A lone arginine stands among the tyrosines, threonines and aliphatic side chains of the site addressed here, on a DUF5776 domain-containing protein from Levilactobacillus.

Target sequence: MKTTSGQTGYITANTNYVVNTYYQTNPKKIMVISDKGINAYRKVNLTSKVRHYRKGIVLKIKAIKQHGITTRLILTNGTYITANKTLVLKK

Starting minibinder: QKKPTKEDLEFGLKELKKEIPKSEIRRLNKLSEKTPKGVNFSFPFKKGGKDYILEARMKKDKVEFALFPKDDPEQEVTFSMPKKDFLAIMLN

Folding the sequences together gives this model.
Amino acid sequence: MKTTSGQTGYITANTNYVVNTYYQTNPKKIMVISDKGINAYRKVNLTSKVRHYRKGIVLKIKAIKQHGITTRLILTNGTYITANKTLVLKK
Amino acid sequence: QKKPTKEDLEFGLKELKKEIPKSEIRRLNKLSEKTPKGVNFSFPFKKGGKDYILEARMKKDKVEFALFPKDDPEQEVTFSMPKKDFLAIMLN
């Protein structure tokens, strides 16, 4: 596993270098892979739930936005969803 | 599930301090100075019977964090602090 620095492996038994958990470029389309589904939110910090999307739903992504170490995917209706690769899968 | 709090971050940093040797903190700092995009690492910890993931990106002048419950990563929250403050926590 390679990181942004090119370092791989573990720093300690429980601490390791990681690749980006969050999409860094617009994946254009994602499928919800989270068993719980995901929510769309009004606010970039993923608060103010607007809608819920169940596992398996495919969504078009209009844009991507940086939010500290994370990113946000922006749906065509302007709401924000998680960009965490364990919850959404690029199609 | 509730988003993690500032107190959860502070606990996680205390746990990280116990885990990571000072020499590795110095190595991370040195690497971050030559890595403009930052150096990313991940640390799991437990607090009050609940599992969390602390993800960090150490940059030249700051450390950015994402903190989330392991079983509900959507409930993430972001934090940051000046790198000098992070180093003071870890090296003292």

All structures are predicted, and every binding outcome is computed from them rather than measured. Substitutions are made in the binder, and each variant is compared with the baseline, the best design up to that point. Target residues are identified as such.

## Variant 1: K3R/E64D/E74Q

Predicted affinity is much lower with K3R/E64D/E74Q. R3 keeps the hydrogen bond to the backbone of target L46, and D64 still touches target I69. Q74 trades target Y41 for T82, and the binder shifts, detaching its helix residue E19 from target T12 and N14. No single substitution can be blamed.

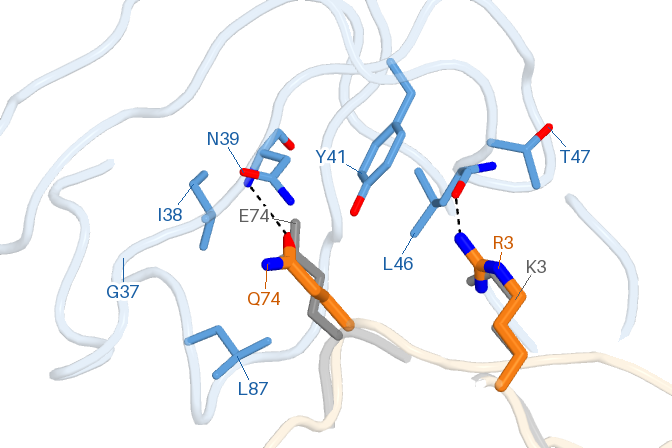
E74Q and K3R near target I38, Y41 and L46, with old side chains in gray, new ones in orange and target residues in blue. Throughout, dashed lines are the polar contacts of just the one model drawn; the text goes by what most predictions agree on, which may be fewer bonds.

## Variant 2: E55L/E74Q/T78V

E55L/E74Q/T78V is predicted to boost binding and becomes the baseline. On the second strand, L55 replaces a hydrogen bond to target T21 with packing against target T21 and Y22, while V78 moves from target T70 to H67. Nonpolar side chains plausibly suit this patch. E74Q and the detachment of binder E19 both recur, so neither is necessarily damaging.

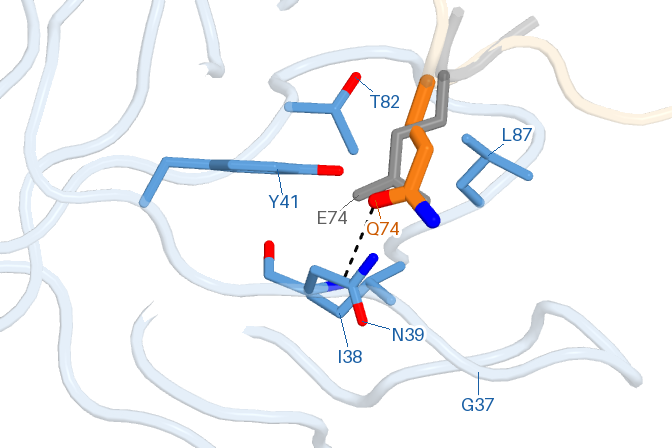
E74Q beside target I38, N39, Y41 and T82.

## Variant 3: E19K/L55F/A66T

The predicted effect of E19K/L55F/A66T is negative. F55 reaches target Y17 and V18 but leaves Y22, T66 fills in against target Y22, I69 and T70, and K19 meets target Y10. These added contacts do not explain the decline, although the extra bulk may contribute to the accompanying shift in pose.

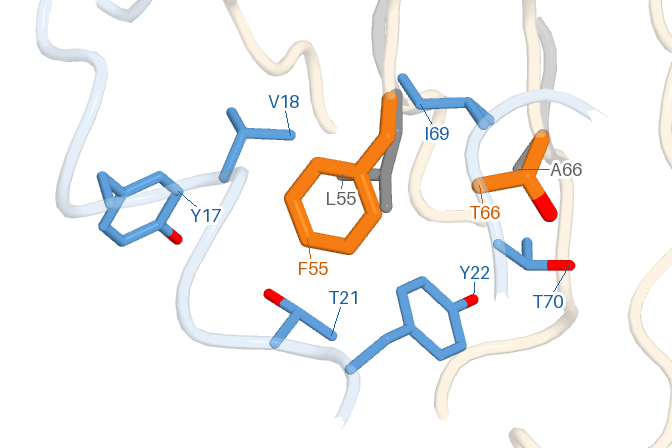
L55F and A66T among target Y17, V18, Y22 and I69.

## Variant 4: L55I/F68N/D72P

L55I/F68N/D72P is predicted to be very harmful. The binder can no longer be placed reliably, so its new contacts are unknown. In the baseline, L55 rests on target T21 and Y22, whereas F68 and D72 only graze the surface. Altered strand packing or a loop stiffened by proline could be responsible.

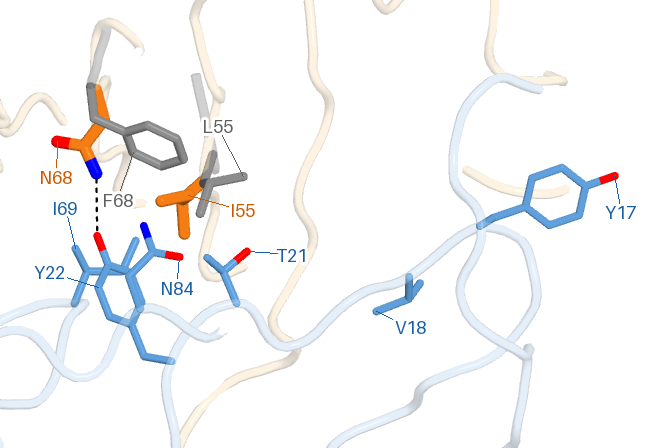
L55I and F68N with target T21, Y22 and N84.

## Variant 5: N40S/E64Q/P73I

With N40S/E64Q/P73I, predicted affinity is lower. On the first strand, the shorter S40 gives up a hydrogen bond to target N16 and packing against N16 and V18, touching target V19 instead. That loss may outweigh the contacts that Q64 gains with target I69 and I73 with target N84.

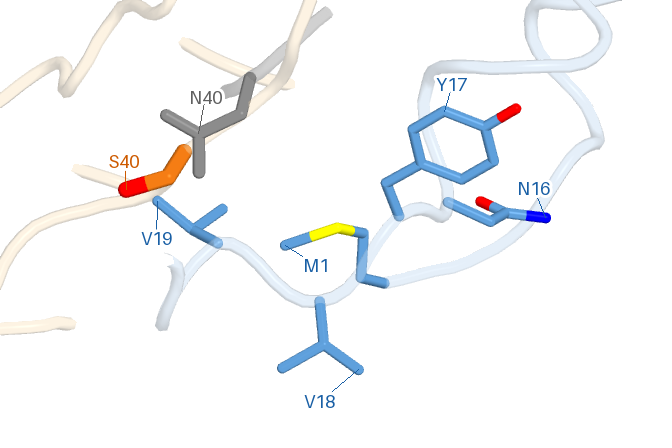
N40S alongside target N16, V18 and V19.

## Variant 6: R27K/E64W/P73Y

R27K/E64W/P73Y is predicted to diminish binding sharply. Y73 lies against target T86 rather than L87, W64 reaches target G68, and position 27 remains outside the stable interface. Binder L55, Q74 and E76 each lose some packing, suggesting that the large rings disturb the surrounding fit.

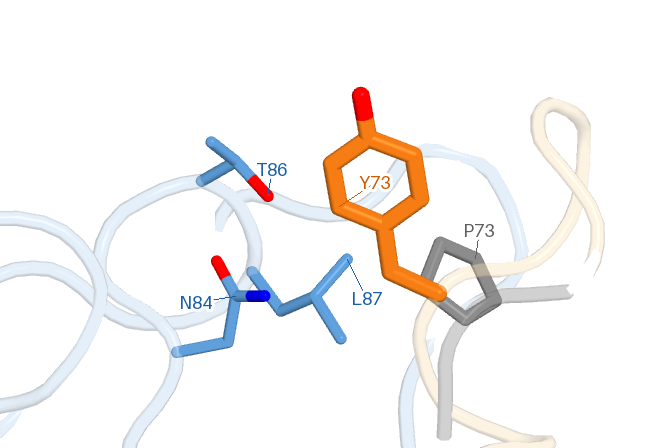
P73Y near target N84, T86 and L87.

## Variant 7: L55E/Q74E/Q75K

L55E/Q74E/Q75K has a negative predicted effect. The restored glutamates recover their hydrogen bonds to target T21 and Y41, but position 55 loses its nonpolar packing and K75 loses the bond that Q75 makes to target Y41. The result is consistent with a preference for leucine at 55, without isolating it.

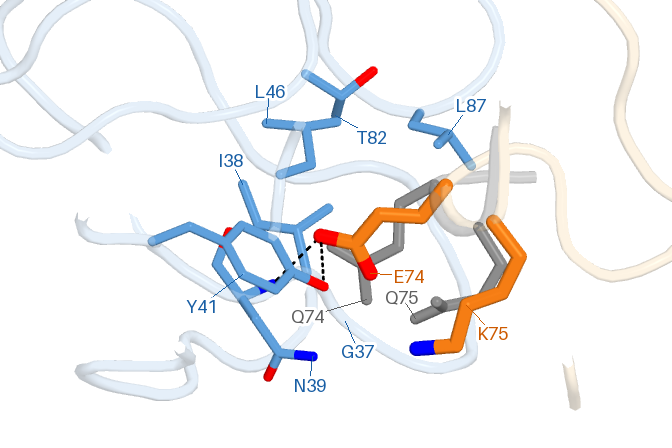
Q74E and Q75K beside target I38, N39 and Y41.

## Variant 8: E24T/L55V/Q74L

Predicted affinity is far lower for E24T/L55V/Q74L. No dependable arrangement of the complex emerges, leaving the cause uncertain. Valine shortens the side chain facing target T21 and Y22, and leucine at 74 cannot supply glutamine's side-chain hydrogen bond to the backbone of target N39. Binder E24 has little contact to lose.

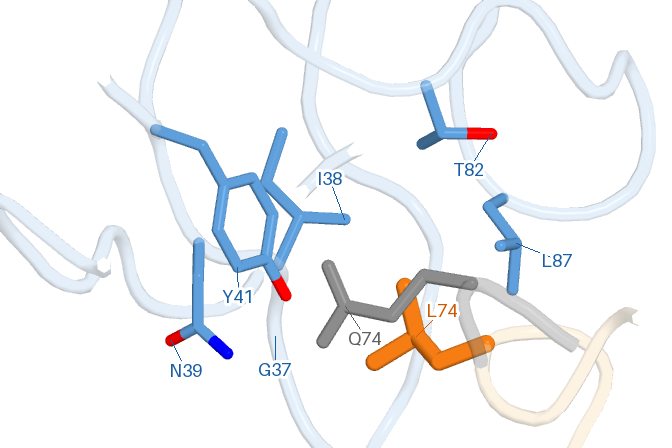
Q74L with target I38, N39 and T82.

## Variant 9: P21M/P44E/E76S

P21M/P44E/E76S is predicted to be harmless but offers no gain, and the baseline stands. S76 hydrogen-bonds to the site's arginine, target R72, while surrendering the salt bridge and the bonds to target Y22 and T82. M21 and E44 make little contact. New packing of binder L16 and I20 against target I11 may compensate.

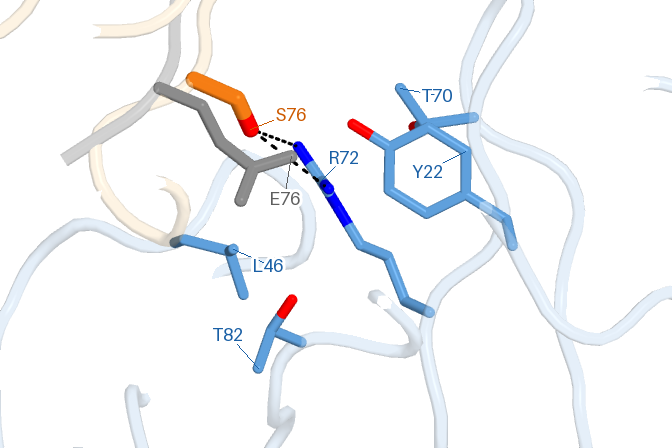
E76S near target Y22, R72 and T82.

## Variant 10: E19N/F68I/D71A

The predicted effect of E19N/F68I/D71A is positive, and all three substitutions are carried forward. Locally, little changes: N19 brushes target G9, I68 skims target Y22, and A71 keeps the backbone hydrogen bond to target K36. The benefit may come from a shift in pose, which brings binder I20 and F41 onto target I11 and lets N40 bond to the backbone of target T15, although binder E76 loses some contacts.

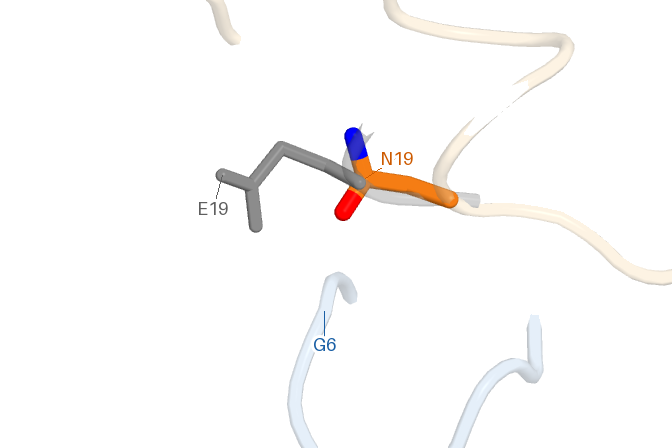
E19N shown with target G6.

## Variant 11: K3R/I20T/F41M

Predicted affinity is essentially unchanged by K3R/I20T/F41M, which is not retained. T20 and M41 both maintain contact with target I11, which appears to accept several side-chain shapes. R3 keeps the hydrogen bond to the backbone of target L46 but not the one to N45.

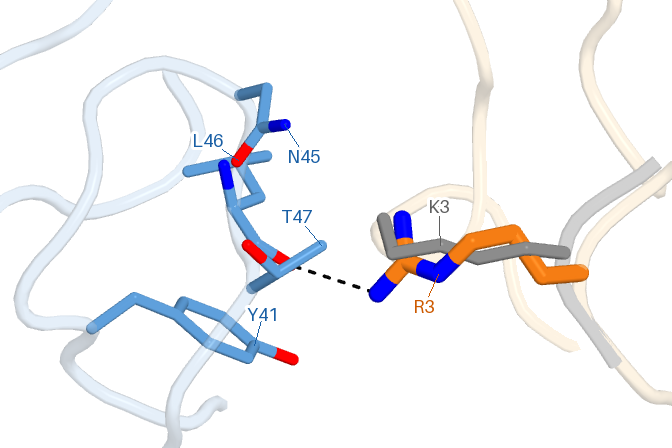
K3R beside target N45, L46 and T47.

## Variant 12: N40E/I68F/E76D

N40E/I68F/E76D is predicted to be neutral, leaving the baseline in place. E40 loses the hydrogen bonds to the backbone of target N14 and T15, F68 remains peripheral, and D76 releases target Y22 while holding the salt bridge to R72. The contacts do not show why these losses cost so little.

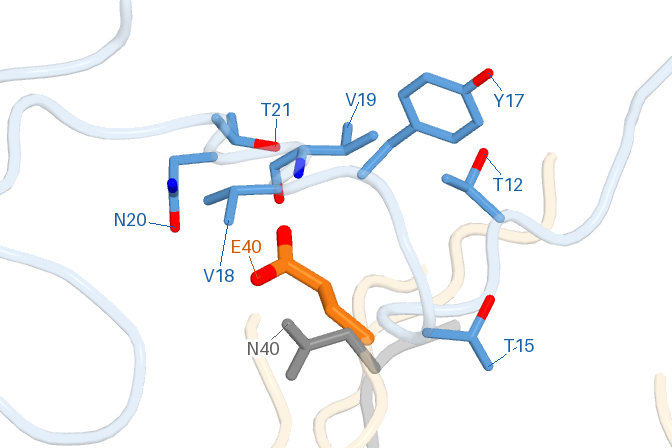
N40E near target T15, V18 and V19.

## Variant 13: N19L/L55V/E76D

The predicted effect of N19L/L55V/E76D is negligible, and the baseline is kept. V55 retains target Y17 but loses V18, Y22 and I69. D76 bonds to target Y22 and R72, and L19 has no stable partner. Valine is thus tolerated at 55 here, which cautions against blaming it alone for variant 8.

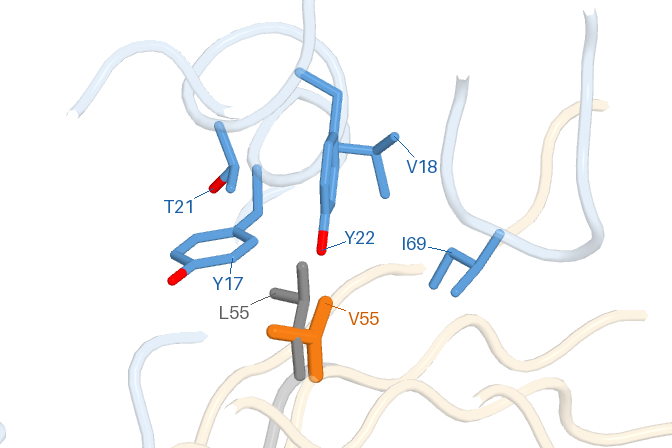
L55V among target Y17, V18, Y22 and I69.

## Variant 14: K3I/S42F/R57I

K3I/S42F/R57I is predicted to diminish binding. I3 cannot reproduce lysine's hydrogen bonds to the backbone of target N45 and L46. I57 likewise loses the bond to target G68, despite packing against V18 and I69, while F42 stays on target Y17. The removal of donors to the target backbone is a likely cost.

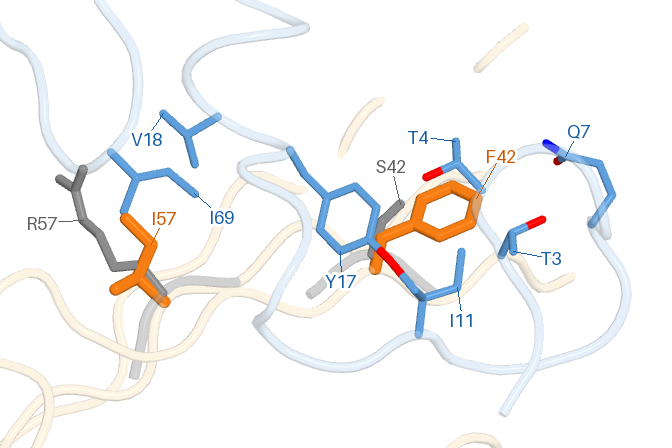
S42F and R57I with target Y17, V18 and I69.

## Variant 15: A56S/R57Y/P73D

A56S/R57Y/P73D has a strongly negative predicted effect. The modelled placement is too uncertain to give new contacts. Tyrosine may not reproduce the fit of R57 against target G68 and I69, and aspartate puts a charge where P73 meets the nonpolar target L87. A contribution from S56 cannot be excluded.

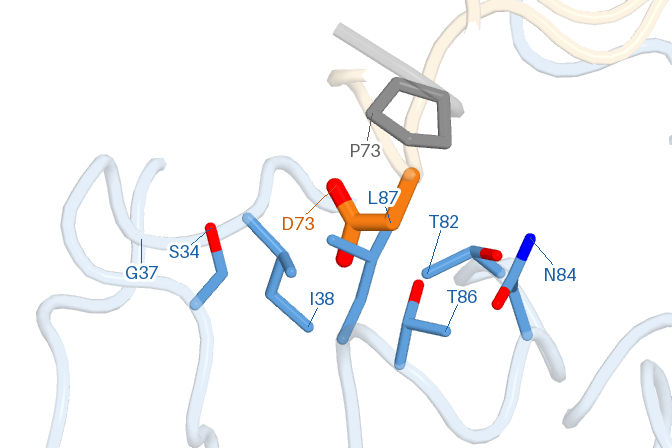
P73D, with the variant laid onto the baseline's pose, near target N84, T86 and L87.

## Variant 16: K3L/P21I/A71Q

K3L/P21I/A71Q is predicted to be harmful. Q71 preserves the backbone bond to target K36, and I21 stays marginal. L3, however, loses the bonds to target N45 and L46 and only grazes T47. As in variant 14, this points to a need for a hydrogen-bond donor at position 3.

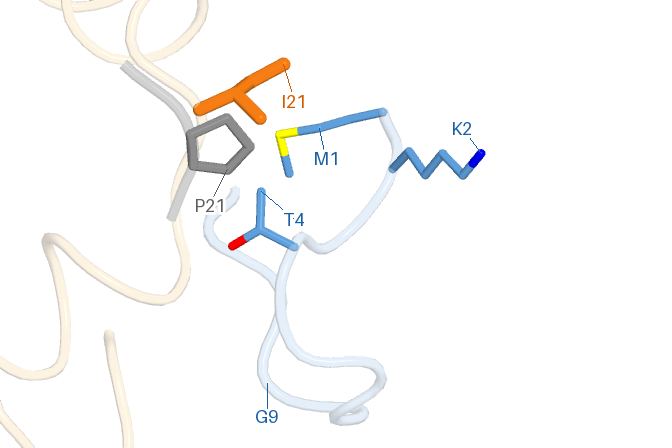
P21I near target M1 and G9.

## What the predictions favor

The best design overall is variant 10, which combines E55L/E74Q/T78V with E19N/F68I/D71A. Its interface is confidently modelled, and its predicted affinity is higher than that of the starting design.

Final sequence: QKKPTKEDLEFGLKELKKNIPKSEIRRLNKLSEKTPKGVNFSFPFKKGGKDYILLARMKKDKVEFALIPKADPQQEVVFSMPKKDFLAIMLN

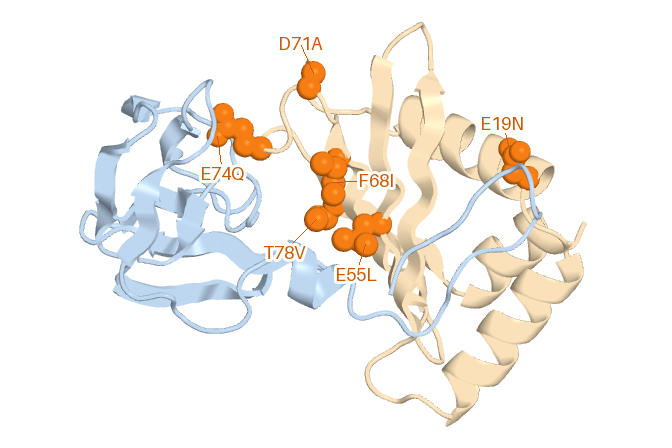
The whole final complex, with the target in pale blue, the binder in pale orange and side chains that differ from the start as orange spheres.

Because the substitutions come in groups, preferences at individual positions are inferences. The predictions favor a binder sheet with moderately sized nonpolar side chains: leucine at 55 against target Y17, V18, Y22 and I69, and valine at 78 against target H67 and T70. Binder positions 20 and 41 cover target I11 and allow some variation, while proline at 73 suits target L87.

Around this packing, the predictions favor side chains that donate hydrogen bonds to the target backbone: lysine or arginine at 3 for target L46, arginine at 57 for target G68, and glutamine at 74 for target N39. Binder Q75 adds a bond to target Y41. Position 76 pairs with target R72 through glutamate, aspartate or even serine, so a polar partner there appears sufficient.

The changes to avoid are those that accompany lower predicted affinity: aliphatic residues at 3, loss of arginine at 57, replacement of proline at 73, and a charge or a bulky ring at 55.